The antibody covers a compact patch in the C-terminal half of its target: a short strand and the turn after it, parts of the helices on either side, and a tail rich in charged residues. The target is preprotein translocase subunit YajC from Nitrosomonadales, possibly a single domain of it.

Target sequence: MVLAAWLIVAILKRYRAHTDGSPPVEKSGNMVRCAVCGVHTPESEAVISGGQHYCCEAHFLQRKKE

Starting antibody Fv: VH: QVQLQESGPGLVKPSETLSLTCTVSGGSISSPLTSWGWIRQPPGKGLEWIGSIDSDGDTYYNPSLKSRVTISVDTSKNQFSLKMNSMTAADTAVYYCARTAPKRIETIGAIILDALAYWGQGTLVTVSS VL: QSALTQPPSVSGAPGQRVAISCTGSSANSGAGLLVHWYQQLPRTAPKLLIYGNSYRASGVPDRFSGSQSGTSASLVITGLQPEDEADYFCQSLDPSSDEYVFGTGTKVTVL

The two are predicted to dock like this:
Amino acid sequence: MVLAAWLIVAILKRYRAHTDGSPPVEKSGNMVRCAVCGVHTPESEAVISGGQHYCCEAHFLQRKKE
Amino acid sequence: QVQLQESGPGLVKPSETLSLTCTVSGGSISSPLTSWGWIRQPPGKGLEWIGSIDSDGDTYYNPSLKSRVTISVDTSKNQFSLKMNSMTAADTAVYYCARTAPKRIETIGAIILDALAYWGQGTLVTVSS
Amino acid sequence: QSALTQPPSVSGAPGQRVAISCTGSSANSGAGLLVHWYQQLPRTAPKLLIYGNSYRASGVPDRFSGSQSGTSASLVITGLQPEDEADYFCQSLDPSSDEYVFGTGTKVTVL
């Protein structure tokens, strides 16, 4: 259930990117590594600060804490 | 729409403490994922970050100024403040308050948190006897 | 504290192209250089112009564009207009210390 919801969100975001007439990148959705937990997550879901990627808001807030 | 306004004295004597307040309207000082900063600009020169306070209440300071700077928040007044001790003529500058805003990148979906989207108009502080 | 170096000034005639570099060191690059650009018109506060290296803030004309490669970022103004005469600053955040870093600033002069 959770995985299907994330996939739907990712698909909708790709459709929005395609409305400007650019060809789709079939392997788009670059994966980035969370600076806190090390888990790879789609760039489209990342939070970015100072060039670092975080998989979620909670890990961004934990970035300076143990 | 978020608006920021600096207030405080425009003239400070040497060795005294500068105290400035930034009043936030059209949004909460407690907004998550935001940082509130103080930046100064000596006349005819560039921008210097003084320090910031994030939504968790953690403070960060420019190391060259850290020994004499304190930033604090008053949530009941929707304000954050700067105190800078031991002012000298070299501290004469326009002082700005500013705020980050989350910026979604529509083409990829990621959210950027460290762009300073809102600025006050600035207040000139002159250090003179 | 990290440093971001910009040329002190650039100039161009109306309609021309100018480019402003913003260069960090490898220590400034942390997880990759991510800069934002601000325009400061005379006697006004800075205004966010470009965020995330290349994305225009709301209301910014498309003659402003940004890019990044390596430890350097660039702001390009095409079709230079008299109202573009201003100071331009890049800014990053050092993720290891959460320190904000401004570039040294560039004055754009329209001839």
């Amino acid at each position: 259930m959770v995985l299907a919801a994330w996939l739907i969100v990712a698909i909708l975001k790709r459709y929005r990117a395609h409305t400007d007439g650019s060809p789709p990148v079939e392997k788009s959705g670059n994966m980035v590594r969370c600076a806190v937990c090390g888990v790879h997550t789609p760039e489209s879901e990342a939070v970015i600060s100072g060039g670092q990627h975080y998989c979620c808001e909670a890990h961004f807030l934990q970035r300076k804490k143990e | 729409q978020v608006q920021l306004q600096e207030s405080g004295p425009g003239l400070v004597k040497p060795s005294e403490t500068l105290s400035l307040t930034c009043t936030v309207s059209g949004g909460s000082i407690s907004s998550p994922l935001t940082s509130w900063g103080w930046i100064r600009q000596p006349p005819g020169k560039g921008l210097e970050w003084i320090g910031s306070i994030d939504s968790d209440g953690d403070t960060y300071y420019n190391p060259s100024l850290k020994s004499r700077v304190t930033i604090s928040v008053d949530t009941s007044k929707n304000q954050f403040s700067l105190k800078m001790n031991s002012m000298t003529a070299a501290d004469t500058a326009v002082y700005y308050c500013a705020r980050t805003a989350p910026k979604r990148i529509e083409t990829i979906g990621a959210i950027i948190l460290d762009a300073l989207a809102y600025w006050g108009q600035g207040t000139l502080v002159t250090v003179s006897s | 504290q990290s440093a971001l170096t910009q040329p002190p000034s650039v100039s161009g005639a109306p309609g021309q192209r100018v480019a402003i570099s913003c260069t960090g060191s490898s220590a400034n690059s942390g997880a990759g250089l991510l800069v934002h650009w601000y325009q400061q018109l005379p006697r006004t506060a800075p205004k966010l112009l470009i965020y995330g290296n290349s994305y225009r803030a709301s209301g910014v004309p498309d003659r402003f564009s940004g890019s990044q490669s390596g430890t350097s970022a660039s702001l390009v103004i095409t079709g230079l207009q008299p109202e573009d005469e201003a100071d331009y600053f890049c800014q990053s955040l050092d993720p290891s210390s959460d320190e904000y870093v401004f570039g040294t600033g560039t004055k754009v002069t329209v001839l």

Residues are numbered sequentially along each chain, not by an antibody numbering scheme. All structures here are computed, and each effect comes from comparing modelled interfaces rather than from measurement.

At the start, heavy-chain CDR-H3 runs alongside target Ala46 to Gly50, pairing backbone with backbone. The light chain covers the target's turn at Gly50 to Gln52, while aspartates from both chains meet target Arg63 and Lys64. This antibody is the first running best, and each design is built on the running best and compared with it.

The first design makes the heavy-chain edit I112L, at a CDR-H3 isoleucine that rests against target Ile48. It ranks about the same and is not adopted. Leucine keeps the size and hydrophobicity of isoleucine, but the variant has no reliable modelled pose, so its contacts are unknown and the tie says little.

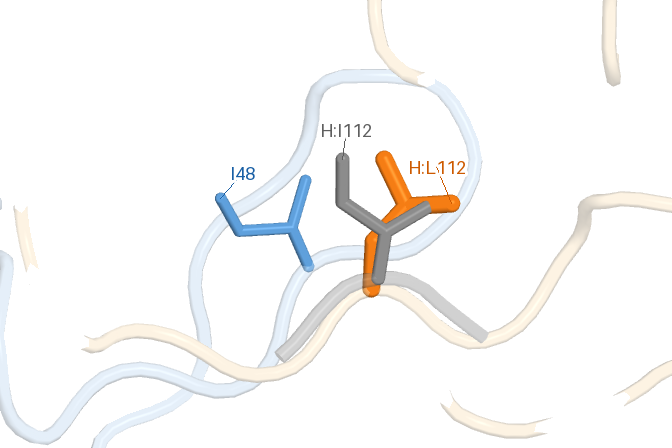
Heavy-chain I112L beside target Ile48, with the old side chain in gray, the new one in orange and the target in blue. Only one of the repeated predictions is pictured each time, with dashes for its possible hydrogen bonds; some don't hold up in repeat predictions, and the text doesn't count them.

Next, heavy-chain I108T is combined with light-chain L33A. Ile108 in CDR-H3 touches target Glu43, whereas Leu33 in CDR-L1 has no lasting contact with the target. The pair is predicted to improve binding greatly and becomes the running best. Thr108 still touches Glu43 and adds a backbone hydrogen bond with target Ser44, while Ala33 makes no steady contact.

The wider interface shifts too. In the heavy chain, Asp54 gains a salt bridge with target Arg63, Asp56 reaches target Leu61, and the backbone of Leu33 hydrogen bonds to target Glu57. Heavy-chain Leu33 and Ile112 let go of target Phe60 and Ile48, respectively. A polar threonine plausibly suits its acidic neighbor, and a smaller light-chain residue may let the loops settle differently, but neither edit can be credited alone.

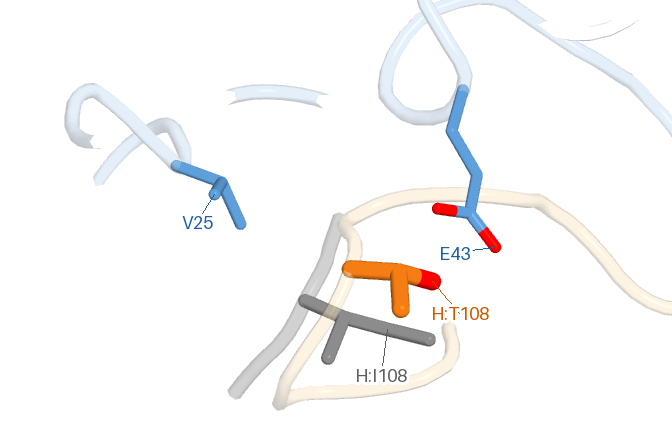
Heavy-chain I108T with target Val25 and Glu43.

Heavy-chain D56L/D58Y replaces two acids in CDR-H2. Asp56 lies against target Leu61, and Asp58 only grazes Leu61 and Lys65. This design ranks lower and is dropped. Leu56 keeps the Leu61 contact, but Tyr58 finds no steady partner. Heavy-chain Asp54 loses its salt bridge with target Arg63, and light-chain Asp98 gains one with target Lys64. Removing negative charge from this loop may unsettle its hold on the basic tail.

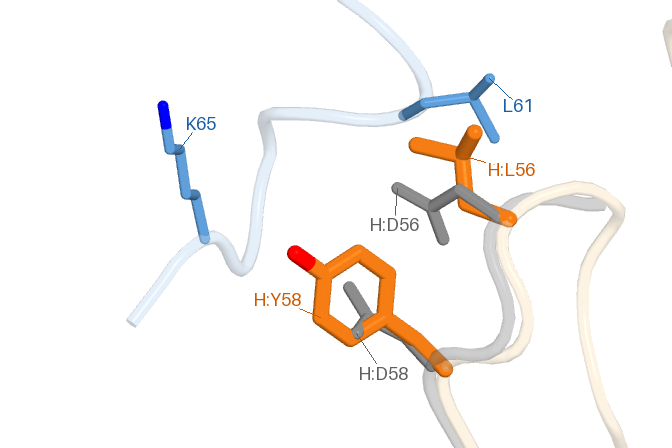
Heavy-chain D56L/D58Y with target Leu61 and Lys65.

Heavy-chain D56T changes only the aspartate that touches target Leu61. The edit is predicted to impair binding and is not kept. Threonine also reaches Leu61, and heavy-chain Arg104 picks up target Val25, but target Arg63 loses its salt bridge with heavy-chain Asp54, its hydrogen bond with heavy-chain Tyr60 and its packing against light-chain Asp98. Asp56 thus seems to support the arrangement around Arg63 indirectly, perhaps through its charge.

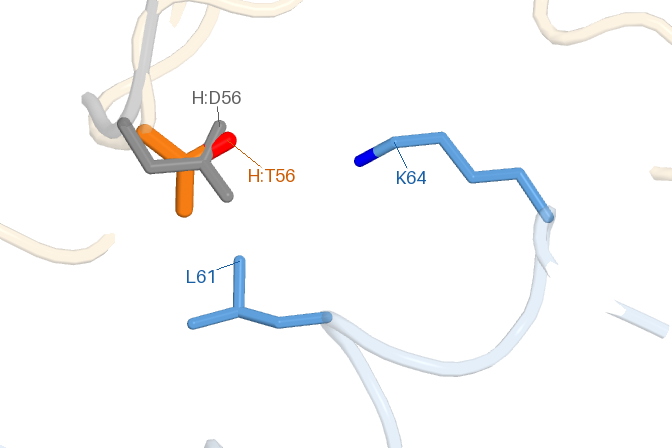
Heavy-chain D56T with target Leu61 and Lys64.

In CDR-H3, heavy-chain T107N/T108S alters one threonine with no steady target contact and another, Thr108, that touches target Glu43 and bonds to the Ser44 backbone. The design is predicted to bind worse, so both threonines stay. Ser108 retains those interactions, Asn107 makes none, and heavy-chain Pro102 gains a contact with target Tyr15. The contacts do not explain the decline, though losing two beta-branched side chains could loosen the loop.

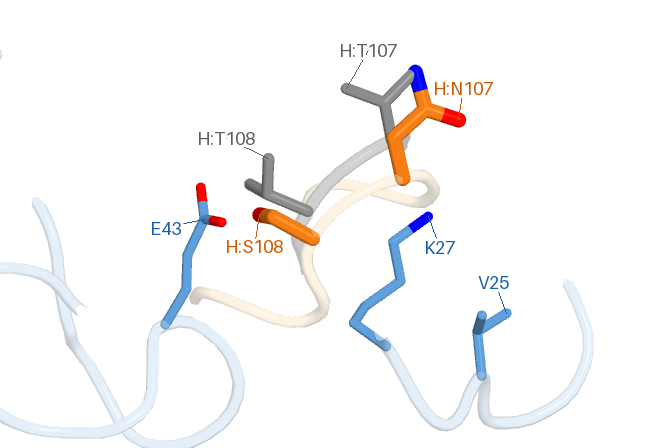
Heavy-chain T107N/T108S with target Val25, Lys27 and Glu43.

Heavy-chain P32R/A110Q puts longer, polar side chains at two sites. Pro32 in CDR-H1 brushes target Glu57, and Ala110 in CDR-H3 nestles against target Glu43 and Ile48. The combination is predicted to destabilize the complex severely and is discarded. No dependable pose emerges. Glutamine may be too large for the space alanine occupies, or CDR-H1 may need the rigidity of proline; the paired edits cannot separate these possibilities.

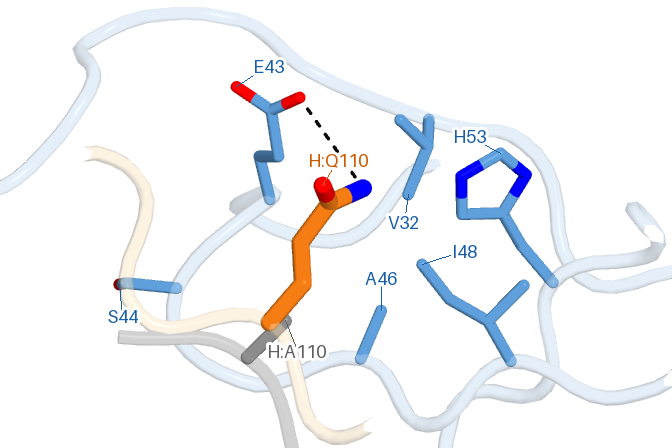
Heavy-chain A110Q amid target Val32, Glu43, Ser44, Ala46, Ile48 and His53.

Heavy-chain I111G removes the side chain from a residue whose backbone hydrogen bonds with the backbones of target Ala46 and Ile48. It ranks far lower and is rejected, with no trustworthy pose to inspect. Glycine can form the same bonds in principle, but it is very flexible, whereas isoleucine favors an extended strand. The side chain probably helps hold the backbone in shape for pairing.

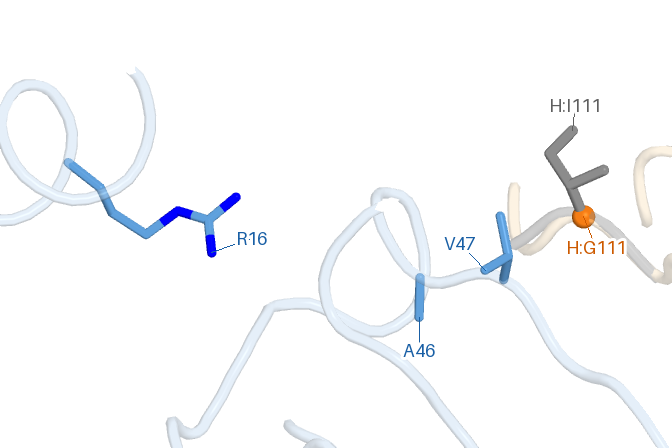
Heavy-chain I111G with target Arg16, Ala46 and Val47.

Light-chain L93I swaps in an isomer for the CDR-L3 leucine that lies against target Gly50. The change is predicted to be highly damaging, and leucine is retained. The variant's placement is too uncertain to show contacts. Because glycine lets a partner approach the backbone closely, moving the side-chain branch could spoil a snug fit, or it could distort the antibody loop itself.

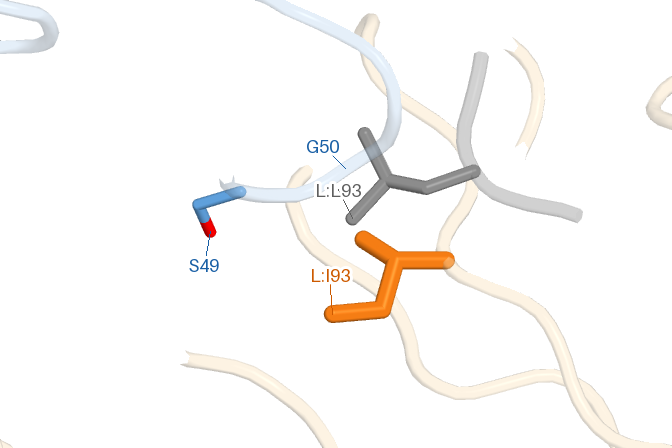
Light-chain L93I with target Ser49 and Gly50.

Nearby, light-chain P95T replaces a proline that touches target Gln52. Binding is predicted to be worse, and the edit is left behind. Thr95 contacts both Gly50 and Gln52, and light-chain Leu93 gains target Ser49, but light-chain Asp98 no longer packs against target Arg63. The proline ring may brace CDR-L3 in a way that extra local contacts cannot replace.

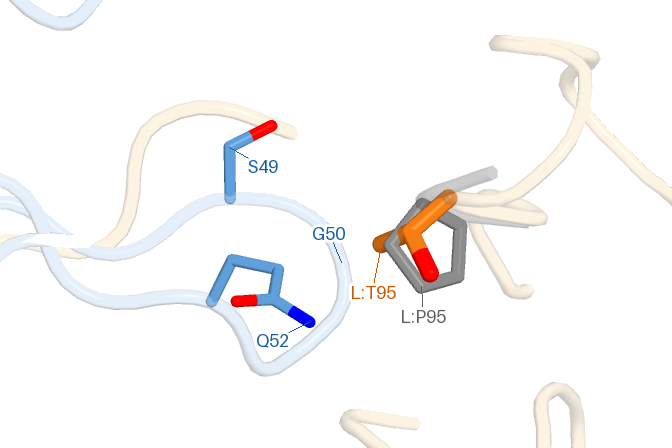
Light-chain P95T with target Ser49, Gly50 and Gln52.

Heavy-chain I111V shortens the isoleucine whose backbone pairs with target Ala46 and Ile48. It is predicted to be tolerated, with no clear gain, so the running best stands. Valine preserves the pairing. Set beside the glycine result, this suggests that a beta-branched, strand-favoring residue matters more here than its exact length.

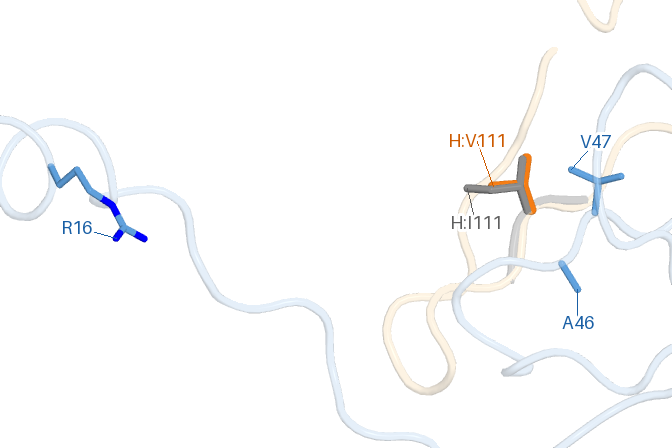
Heavy-chain I111V with target Arg16, Ala46 and Val47.

Heavy-chain T107S now comes with light-chain A33L, which restores the original leucine. Neither old residue has a steady target contact. The design ranks lower and is set aside. The new residues make no steady contact either, yet the earlier rearrangement reverses. Heavy-chain Leu33 and Ile112 return to target Phe60 and Ile48, while the Glu57 hydrogen bond, the salt bridge from heavy-chain Asp54 to Arg63 and the contact from heavy-chain Asp56 to Leu61 disappear. This points to an indirect role for light-chain Ala33, although T107S may contribute.

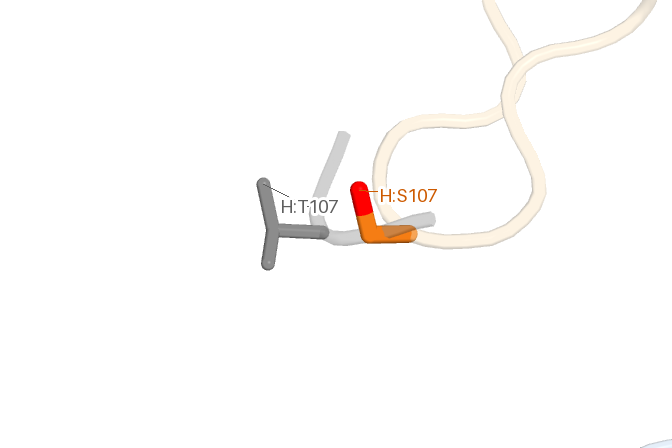
Heavy-chain T107S, with no target residue near enough to be drawn.

Light-chain D98N neutralizes a CDR-L3 aspartate that lies against target Arg63 and forms a salt bridge with it. The edit is predicted to be advantageous and joins the running best. Asn98 stays against Arg63 and hydrogen bonds to it, while heavy-chain Tyr60 loses its own hydrogen bond to that residue. With heavy-chain Asp54 already pairing with the arginine, a neutral amide may serve well and cost less to bury than another acid.

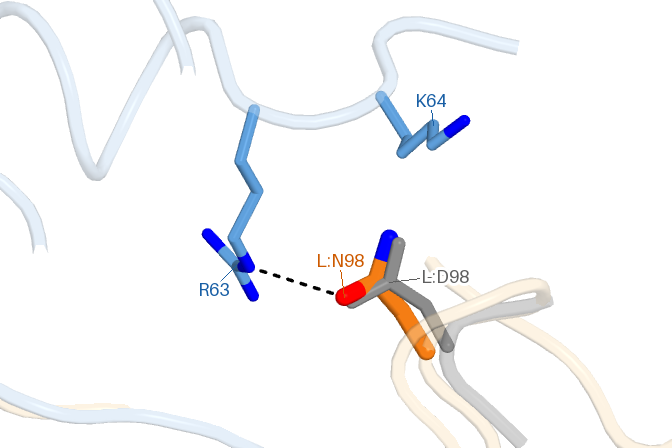
Light-chain D98N with target Arg63 and Lys64.

On this background, heavy-chain D56M offers a long, flexible hydrophobic side chain in place of the aspartate touching target Leu61. It is predicted to impair binding, and Asp56 remains. Methionine keeps the Leu61 contact, but heavy-chain Tyr60 no longer rests against target Arg63. As with threonine, the cost seems to arise around the arginine.

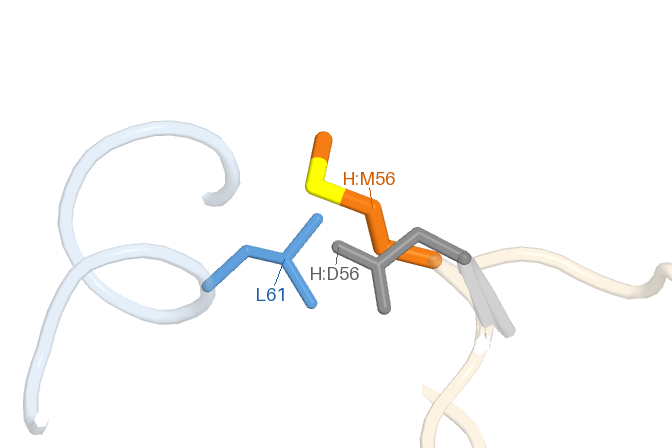
Heavy-chain D56M with target Leu61.

Light-chain L34S/A57P changes a CDR-L1 leucine that contacts target Ile48 and a CDR-L2 alanine with no steady target contact. The ranking is essentially unchanged, and neither edit is carried forward. Ser34 only skims target Ile48 and Gly51, and Pro57 gains no partner. The leucine's contact appears dispensable, unless the proline compensates for its loss.

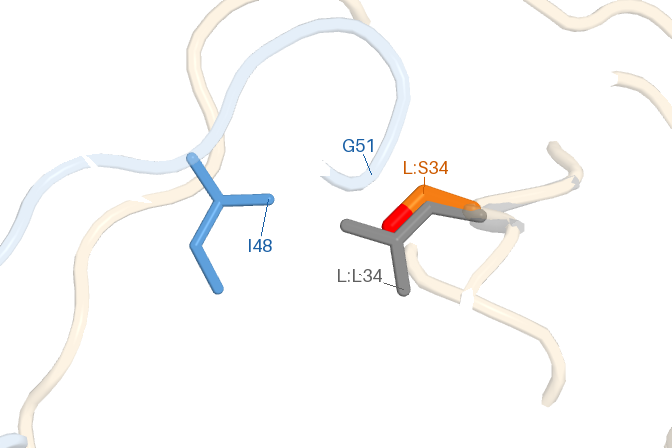
Light-chain L34S with target Ile48 and Gly51.

Another design pairs heavy-chain D56L with light-chain G32L. Asp56 touches target Leu61, and Gly32 in CDR-L1 just reaches target Gly51. The pair is predicted to destabilize the complex and is not kept. Leu56 holds on to Leu61, but the new Leu32 has no steady contact. Heavy-chain Ile112 and Asp114 gain packing with target Ile48 and Ser49, while Arg63 loses its salt bridge with heavy-chain Asp54 and its packing with heavy-chain Tyr60 and light-chain Asn98. This resembles the other replacements of Asp56, though G32L may share the blame.

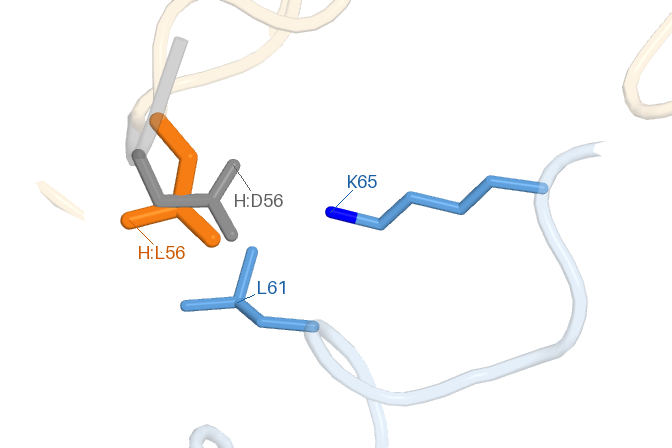
Heavy-chain D56L with target Leu61 and Lys65.

Heavy-chain L113V trims a CDR-H3 leucine that sits against target Val47 and Phe60 and bonds to the Ile48 backbone. It is predicted to bind about as well as the running best, which stays in place. Valine keeps these interactions and adds target Ser49. Heavy-chain Leu33 also reaches Val47, and heavy-chain Asp114 settles against Ser49. Either aliphatic side chain seems able to cover this hydrophobic patch.

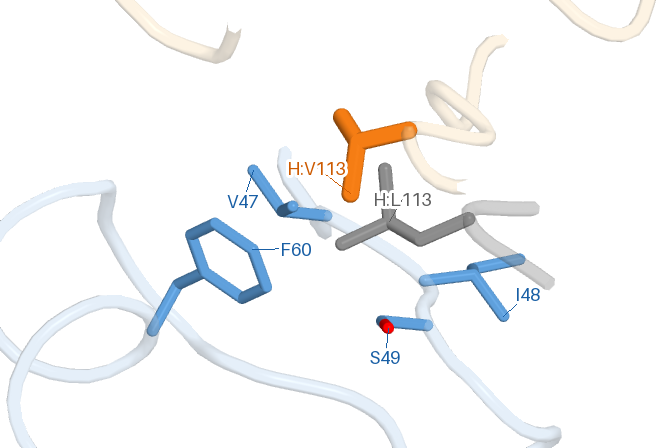
Heavy-chain L113V with target Val47, Ile48, Ser49 and Phe60.

Heavy-chain L113V is then combined with light-chain E99V. Leu113 again starts against target Val47, Ile48 and Phe60, while Glu99 in CDR-L3 has no steady target contact. This design ranks higher and becomes the running best. Val113 makes the same contacts as in the single edit, and heavy-chain Asp114 now also hydrogen bonds to target Ser49. Light-chain Pro95 loses contact with target Gly50, and light-chain Asn98 loses its hydrogen bond to Arg63. Since L113V alone is neutral, the gain appears to need E99V, by itself or in partnership. Val99 has no steady target contact, so any effect is probably indirect, through loop shape or reduced negative charge.

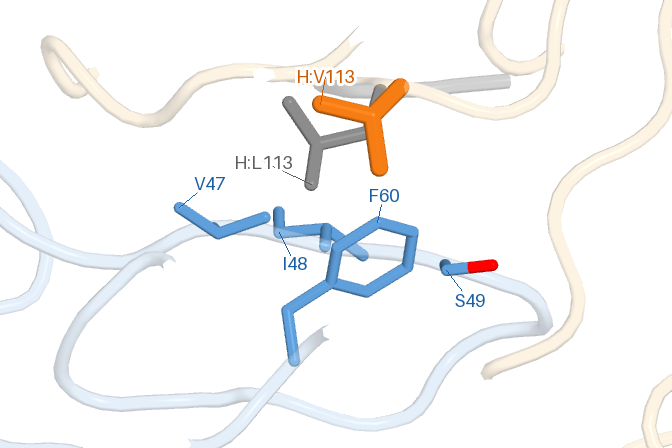
Heavy-chain L113V with target Val47, Ile48, Ser49 and Phe60.

That design is the best overall, carrying heavy-chain I108T/L113V and light-chain L33A/D98N/E99V. It is predicted to bind far better than the starting antibody, with moderate confidence in the modelled interface.

Final antibody Fv: VH: QVQLQESGPGLVKPSETLSLTCTVSGGSISSPLTSWGWIRQPPGKGLEWIGSIDSDGDTYYNPSLKSRVTISVDTSKNQFSLKMNSMTAADTAVYYCARTAPKRIETTGAIIVDALAYWGQGTLVTVSS VL: QSALTQPPSVSGAPGQRVAISCTGSSANSGAGALVHWYQQLPRTAPKLLIYGNSYRASGVPDRFSGSQSGTSASLVITGLQPEDEADYFCQSLDPSSNVYVFGTGTKVTVL

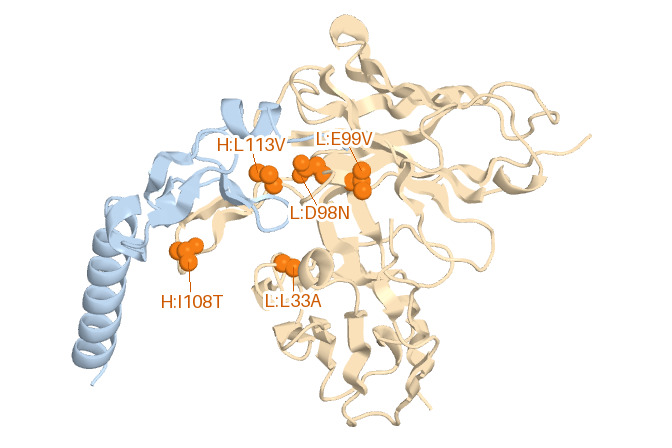
The final complex, with the target in pale blue, the antibody in pale orange and the side chains that differ from the start as orange spheres.

Against this target, the predictions favor a CDR-H3 that pairs its backbone with target Ala46 and Ile48. That calls for isoleucine or valine at heavy-chain position 111, and leucine or valine at 113 to cover target Val47 and Phe60. The best design also keeps heavy-chain Thr108 and a small Ala110 beside target Glu43, and Asp114 bonded to target Ser49 and Gly50. At the target's turn, the predictions favor light-chain Leu93 and Pro95.

Around target Leu61 and the basic tail, they favor an acidic CDR-H2, with heavy-chain Asp54 pairing with Arg63, Asp56 beside Leu61 and Asp58 meeting Lys65. The light chain fares better with neutral Asn98 against Arg63 and, in the combinations tried, with Ala33 and Val99 away from direct contact. The predictions argue against glycine in the pairing strand, isoleucine at light-chain position 93, threonine in place of light-chain Pro95, uncharged replacements for heavy-chain Asp56, and enlarging heavy-chain Pro32 and Ala110 together.